Nanobody design against an Enterococcus glucose-subfamily PTS IIA component

The site on this target, the IIA component of a glucose-subfamily phosphotransferase system (PTS) from Enterococcus, mixes two kinds of chemistry. Methionine, phenylalanine, leucine and valine side chains lie beside loops that carry threonine, asparagine, histidine and lysine. A binder has to cover the greasy surface without burying the neighbouring polar groups unpaired.

Target sequence: MFHFFKKKNIEIYSPVKGEVIELAEVNDPVFSQKMMGEGFAVIPSDSIVYSPVAGTIKSIFPTNHAISIHSSHGLDVLLHVGIDTVTLKGKGLYPKVTVGQKVAIDDELLTMDVQYLKEQEKENTIIVVFPEVKDKSYSIFTGFKEPGEKVMAIQ

Starting nanobody (VHH, 119 residues): EVQLVESGGGVVQPGGSLRLSCAASGSLSNINMLAWYRQAPGKQRELVALILIGFAPGSADSVKGRFTISRVNAKDTVYLQMNSLRPEDTALYYCYMQQANREGVNDYWGQGTLVTVSS

Structure prediction before any mutation:
Amino acid sequence: MFHFFKKKNIEIYSPVKGEVIELAEVNDPVFSQKMMGEGFAVIPSDSIVYSPVAGTIKSIFPTNHAISIHSSHGLDVLLHVGIDTVTLKGKGLYPKVTVGQKVAIDDELLTMDVQYLKEQEKENTIIVVFPEVKDKSYSIFTGFKEPGEKVMAIQ
Amino acid sequence: EVQLVESGGGVVQPGGSLRLSCAASGSLSNINMLAWYRQAPGKQRELVALILIGFAPGSADSVKGRFTISRVNAKDTVYLQMNSLRPEDTALYYCYMQQANREGVNDYWGQGTLVTVSS
């Protein structure tokens, strides 16, 4: 009598079309030193940002540069839009969701005015981090991804 | 004008502990980030620990497991608990608060409190 135990991973998906990179490559020590936990970043090639998880919108920063999600798996997720984009005061960053809204994978969270961010000399890198994932095993699948492709598996 | 005032610095032996505190002279709304930075003699100022509002605290690798930043709810008081202190932790420690909204971004710095870890 044989039991095959399949390890159940928490799967995380790319929020945007673009190049998935490791956090170490992000030009911001808060993220590159993993001070906000493990995760990944995407150098986007599109302006529409989707939810990387199913969950509930926990908060949206007043300047629209960050959204927190309480995932259906019980992990908090920070989605951070760009580098130093807090200084844009909400311009060029347009949330499509509200606090308390339930979201699924591939629901739109936010759109970026990519040309405006470029004019303001802001990197528009999308950063996805899990503050509670500091002691857990995980895998990151780097390279070019479409939204909704698997990028991260947390054990 | 809001000012940040640090306290709790001092001289301690290796392996010892200190608790730094930082109080704002007034109430700050729309706080985005709370942090402690440090600057050792001859070195650049570096981020040690932070709270992005709404998230669990984080710390730099050099102090991970030893230093913990915390905030007292409903007050603009921030702490840095420093345990297992080492000589390389000797520095001037600065409290930092960032206020950010659609009207502006303001950075508030304290004057610093000195921590000396000597054998």

Numbering runs sequentially along each chain and follows no antibody scheme. All structures and changes in binding described here are computed predictions, and none is measured.

In the starting model, the binder's framework residue L47 and CDR2 residues L50, L52 and F55 cover a largely hydrophobic patch formed by target V30, M35, M36, F61, S68 and L78. CDR1 also touches target F61, while CDR3 reaches target P62, N64 and V86. Each step changes the baseline, meaning the best design so far, and is compared with it.

Step 1. The changes are N32R in CDR1 and R102G in CDR3. N32 rests against target F61, and R102 hydrogen-bonds to target N64 and the backbone of target P62. The variant's predicted affinity sinks far below the baseline, so the starting design stays. The variant cannot be placed on the target with confidence. A long, charged side chain may crowd the surface near position 32, and glycine may loosen CDR3, but the two effects cannot be separated.

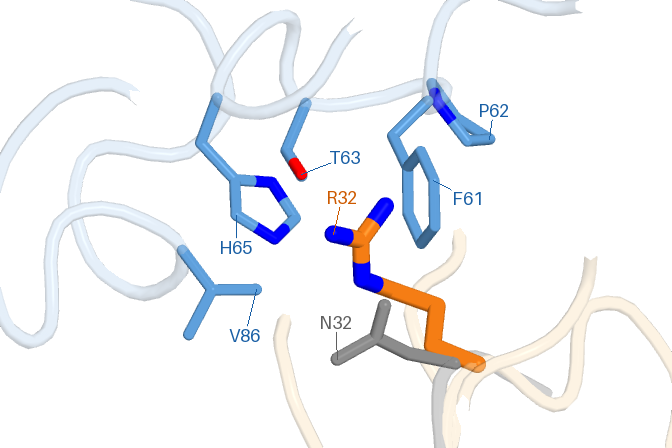
N32R laid onto the earlier design's pose, with the old side chain gray, the new one orange and target F61, P62, T63, H65 and V86 blue. Throughout, dashed lines are the polar contacts of just the one model drawn; the text goes by what most predictions agree on, which may be fewer bonds.

Step 2. N101A and R102L alter adjacent CDR3 residues. N101 grazes target T63 and K89, while R102 makes its hydrogen bonds to target P62 and N64. With this pair, modelled binding comes out much weaker than for the baseline, and neither change is kept. No reliable pose emerges. Stripping polar groups from a stretch that faces polar target loops is a plausible cause, though the share of each change is unknown.

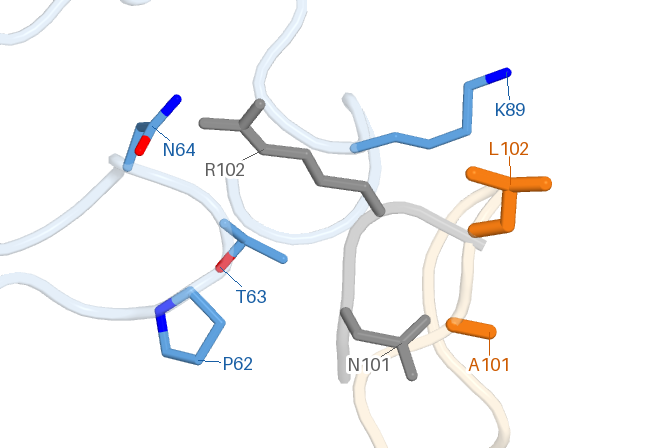
N101A and R102L with target P62, T63, N64 and K89.

Step 3. N101K and V105G both lie in CDR3, where N101 brushes target T63 and K89 and V105 sits against target V86. Following these changes, computed affinity decreases sharply, and the baseline stands. The bound arrangement is uncertain. Glycine gives up a hydrophobic contact, and lysine may bring positive charge close to target K89, so either could contribute.

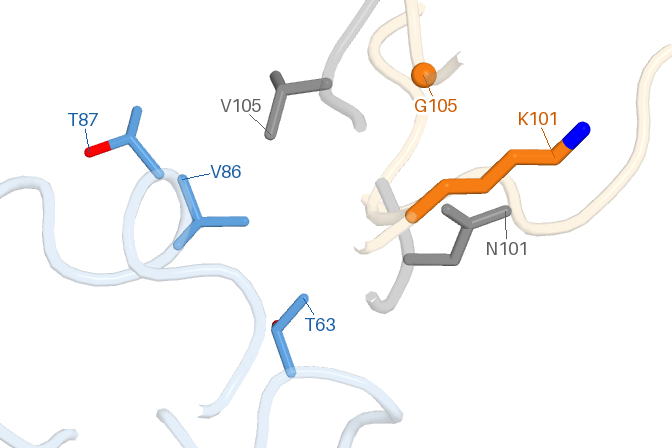
N101K and V105G laid onto the earlier design's pose, with target T63, V86 and T87.

Step 4. L52I replaces a CDR2 leucine that lies against target M36. Once L52I is in the sequence, affinity is expected to be higher, and this variant becomes the baseline. I52 keeps the contact with target M36 and adds target F61. Isoleucine is the same size as leucine but branches closer to the backbone, so the gain probably comes from a better fit between these two hydrophobic side chains.

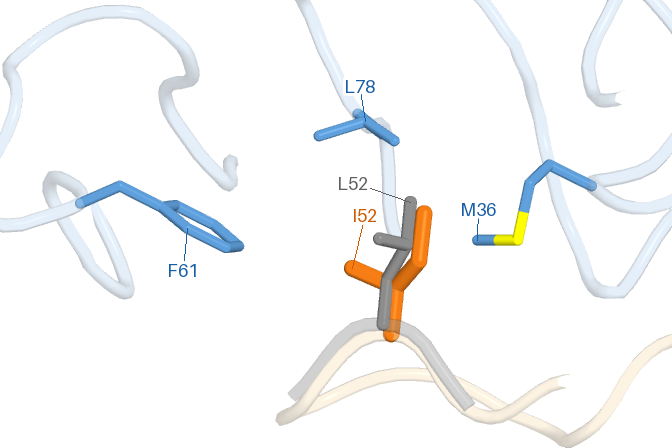
L52I with target M36, F61 and L78.

Step 5. R102L, this time alone, replaces the CDR3 arginine that hydrogen-bonds to the target's P62 backbone and N64. The variant's predicted affinity appears lower than that of the baseline, so arginine stays. L102 only skims target P62, T63, K89 and G90. In this sequence context, the likely cost is losing the hydrogen bonds without gaining close packing in return.

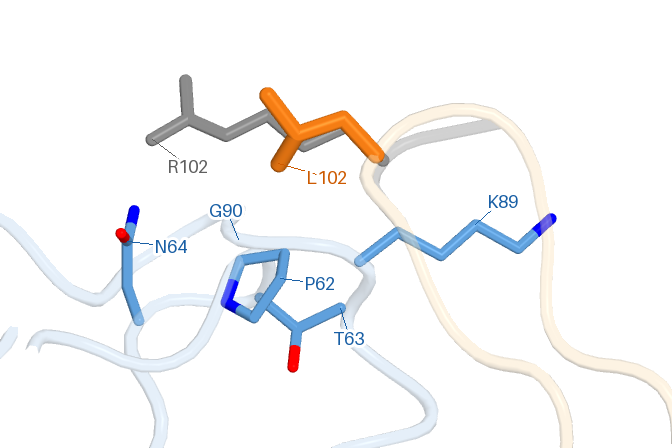
R102L with target P62, T63, N64, K89 and G90.

Step 6. The I52F variant is built from the baseline, whose CDR2 isoleucine contacts target M36 and F61. It is the weaker binder in the prediction, and I52 is retained. F52 still meets target M36 but exchanges target F61 for V30. The larger, flat ring seems to suit this space less well. Of leucine, isoleucine and phenylalanine, only the favored isoleucine packs against target F61.

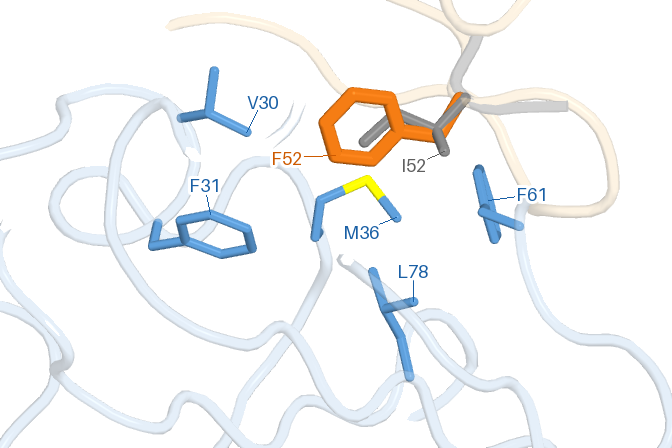
I52F with target V30, F31, M36, F61 and L78.

Step 7. G58F in CDR2 comes with N101V in CDR3. G58 lightly touches target M35, and N101 lies at the edge of target P62, T63 and K89. The variant's computed affinity falls far below the baseline, and both changes are dropped. There is no dependable model of the complex. A bulky ring may not fit where glycine sits, or valine may distort CDR3, but neither idea is tested alone.

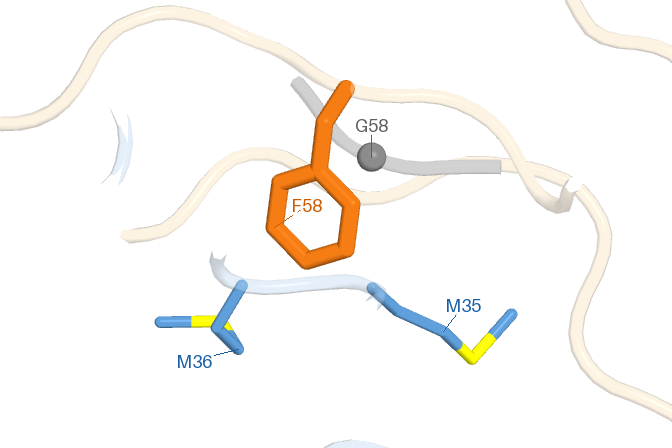
G58F with target M35 and M36.

Step 8. F55W enlarges the CDR2 ring that nestles among target M36, F61, S68, V77, L78 and P131. With F55W, predicted binding comes out far weaker than for the baseline, so F55 stays. W55 keeps most of these neighbours, losing target F61 and gaining target D76. That modest shift does not by itself explain so large a drop. The bigger indole may fit the hollow poorly even while touching much of it.

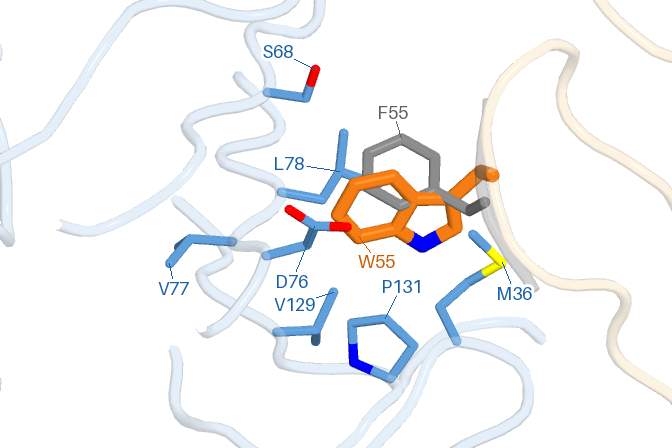
F55W with target M36, S68, D76, V77, L78, V129 and P131.

Step 9. F55D puts a short, acidic side chain in place of the same ring, whose partners include target M36, F61 and L78. Modelled affinity decreases greatly relative to the baseline, and the change is discarded. No trustworthy pose is found. Aspartate probably leaves the hollow unfilled and pays to shed water in a mostly nonpolar setting, with the like charge of target D76 nearby.

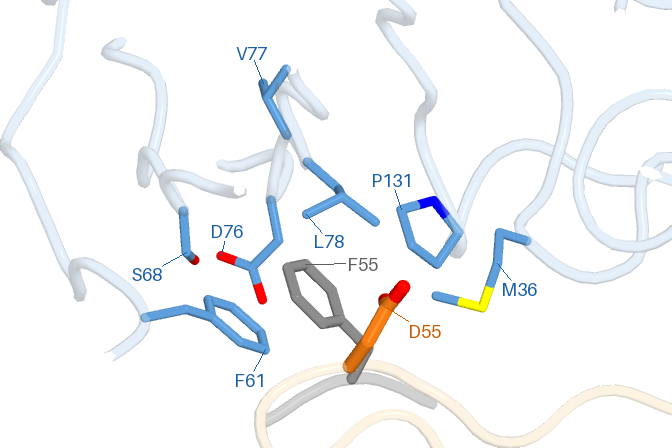
F55D laid onto the earlier design's pose, with target M36, F61, S68, D76, V77, L78 and P131.

Step 10. P57S replaces a CDR2 proline whose backbone hydrogen-bonds to target K134 in the starting model but which only grazes it in the baseline. Once serine is in place, affinity is predicted to be higher, and P57S is carried forward with L52I. S57 itself makes only glancing contact with target M35 and M36. Nearby, binder A56 settles against target P131, and binder F55 gains target D76 while losing F61. Releasing proline's backbone constraint may let the loop seat better.

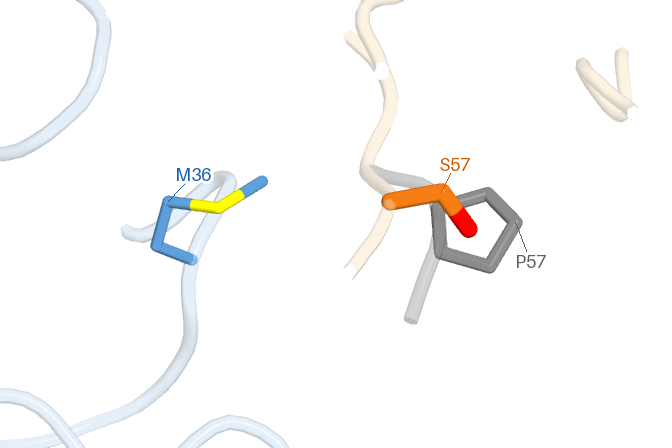
P57S with target M36.

Step 11. S57A in CDR2 is paired with N106D in CDR3. S57 brushes target M35 and M36, and N106 has no lasting contact with the target. The variant's computed affinity seems about the same as that of the baseline, which stays in place. A57 makes the same light contacts, and D106 likewise finds no steady partner. Unless the changes offset each other, the serine hydroxyl matters little, which fits the idea that removing proline is what helps.

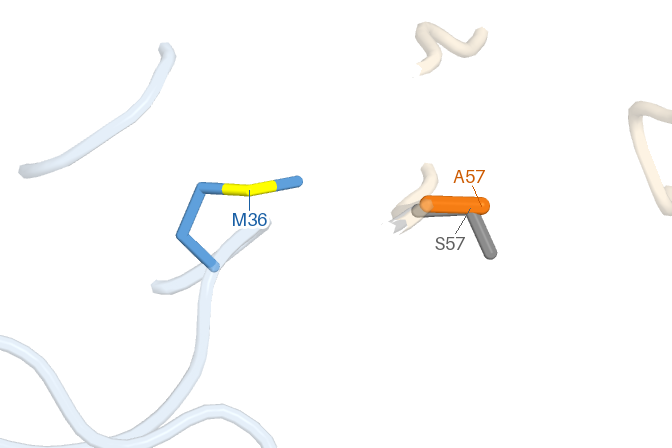
S57A with target M36.

Step 12. The N101S and G104S variant is built from the baseline, where CDR3 residue N101 skims target P62, T63 and K89 and G104 skims target K89. It is predicted to be the stronger binder and becomes the baseline. Both serines keep those faint contacts. Elsewhere, binder V105 gains target T87, and binder N32 loses its packing against target F61. A small adjustment of CDR3 may be responsible, but the contacts give no clear explanation, and neither serine can be credited alone.

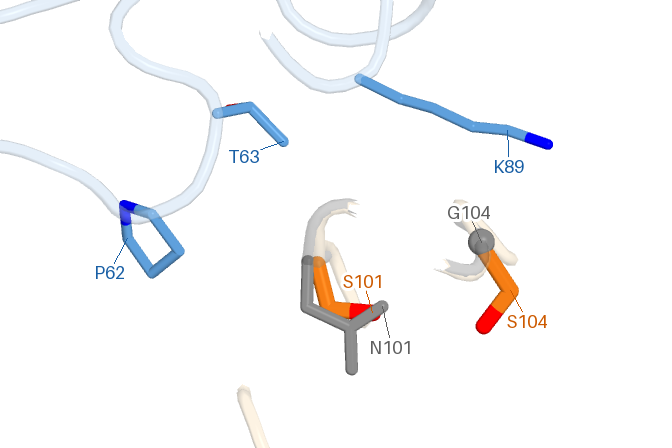
N101S and G104S with target P62, T63 and K89.

Step 13. Q99E and R102L both fall in CDR3. Q99 has no steady target partner, and R102 still hydrogen-bonds to target P62 and N64. The variant's modelled affinity stays roughly level with the baseline, and the pair is not adopted. E99 makes no stable contact, while L102 now lies against target T63. The backbone of binder D61 gains a hydrogen bond to target Q33, and binder V105 loses target T87. The new contacts may offset the lost bonds, although the contrast with step 5 could stem from Q99E or from the changes adopted since.

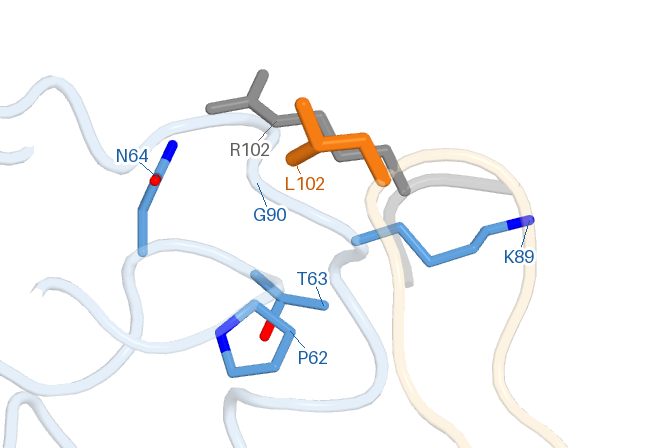
R102L with target P62, T63, N64, K89 and G90.

Step 14. F55M substitutes a flexible chain for the CDR2 ring, which now contacts target M36, S68, D76, V77, L78 and P131. With F55M, computed binding comes out weaker, so phenylalanine remains. M55 packs only against target L78, and binder Q98 loses target V86. Binder N32 regains target F61, and the backbone of binder S57 hydrogen-bonds to target K134, but these gains apparently fall short. Methionine is hydrophobic, yet it probably cannot fill the hollow as the phenyl ring does.

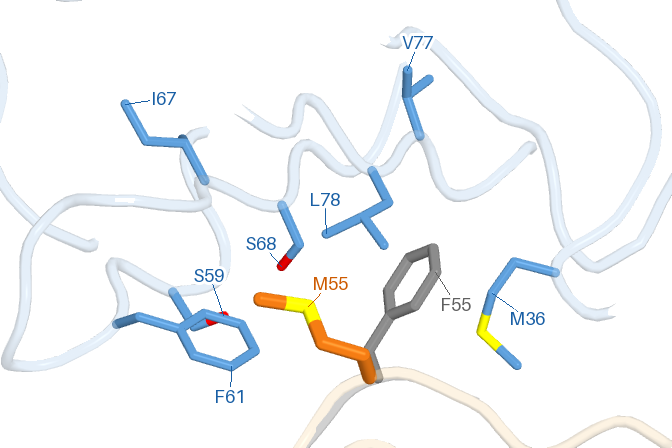
F55M with target M36, S59, F61, I67, S68, V77 and L78.

Step 15. A100E lengthens a CDR3 residue that is in light contact with target P62, T63 and V86. Predicted affinity is approximately maintained, and the baseline keeps alanine. E100 presses against these same residues and hydrogen-bonds to target H65 and to the side chain and backbone of target T63. Binder A56 gains target M36, and binder D61 gains packing and a backbone hydrogen bond with target Q33. However, binder R102 loses its hydrogen bonds, and binder Q98 loses target V86. These losses, with the cost of taking a carboxylate out of water, may cancel the gains.

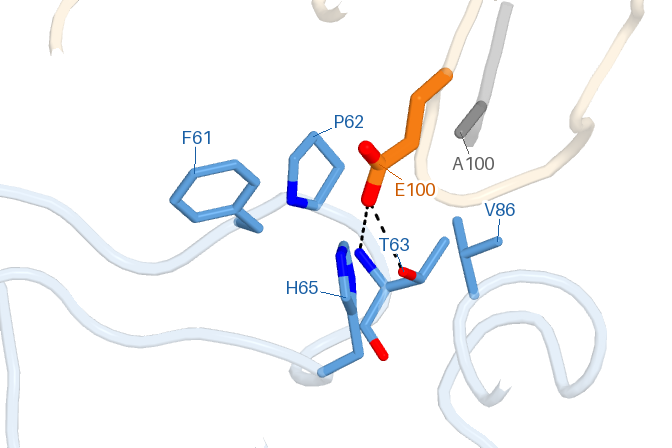
A100E with target F61, P62, T63, H65 and V86.

Step 16. R102H exchanges the CDR3 arginine, hydrogen-bonded to the target's P62 backbone and N64, for a shorter polar ring. Once histidine is in the sequence, affinity is expected to be essentially unchanged, and the baseline stands. H102 only brushes target P62, T63 and K89, and binder V105 loses target T87. The contacts do not explain why this costs so little, but the result suggests that arginine's hydrogen bonds are dispensable in this background.

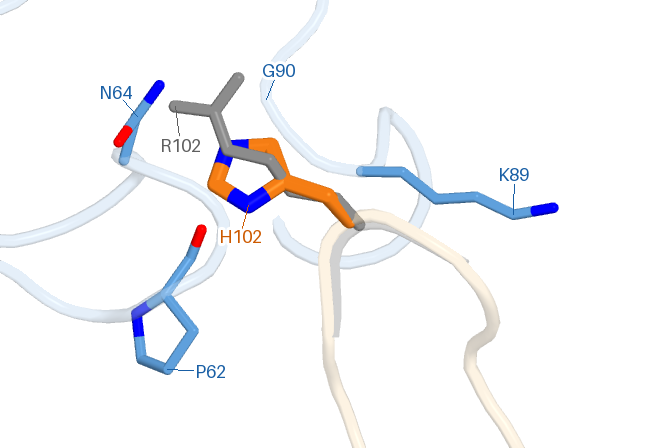
R102H with target P62, N64, K89 and G90.

The best design overall is the baseline set in step 12, carrying L52I, P57S, N101S and G104S. It is predicted to bind far better than the starting nanobody, and its interface is modelled with confidence.

Final sequence: EVQLVESGGGVVQPGGSLRLSCAASGSLSNINMLAWYRQAPGKQRELVALIIIGFASGSADSVKGRFTISRVNAKDTVYLQMNSLRPEDTALYYCYMQQASRESVNDYWGQGTLVTVSS

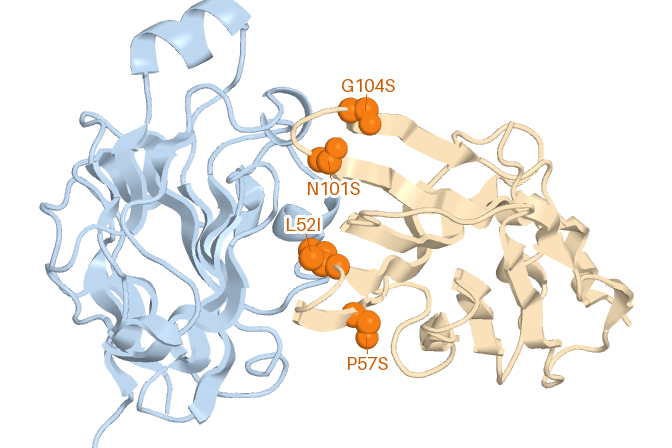
The whole final complex, with the target pale blue, the binder pale orange and the side chains that differ from the start as orange spheres.

The predictions favor a binder that covers the target's hydrophobic patch with side chains of closely matched shape. Binder position 55 prefers phenylalanine, set among target M36, S68, D76, V77, L78 and P131. Methionine there is predicted to weaken binding, and tryptophan or aspartate to weaken it greatly. Position 52 prefers isoleucine, spanning target M36 and F61, over leucine or phenylalanine. Binder L47 and L50 complete the cover around target V30, M35 and M36, though no step varies them. Position 57 does better with a small residue, serine or apparently alanine, than with proline.

In CDR3, the favored design has Q98 and V105 against target V86, serines together at 101 and 104, and R102 bonded to target P62 and N64. Arginine beats leucine at 102 in an earlier background, but the final one tolerates histidine, or leucine alongside Q99E. Extra hydrogen bonds from glutamate at 100 bring no net predicted gain. The combinations to avoid, with no blame assignable to either member alone, are N32R with R102G, N101A with R102L, N101K with V105G, and G58F with N101V.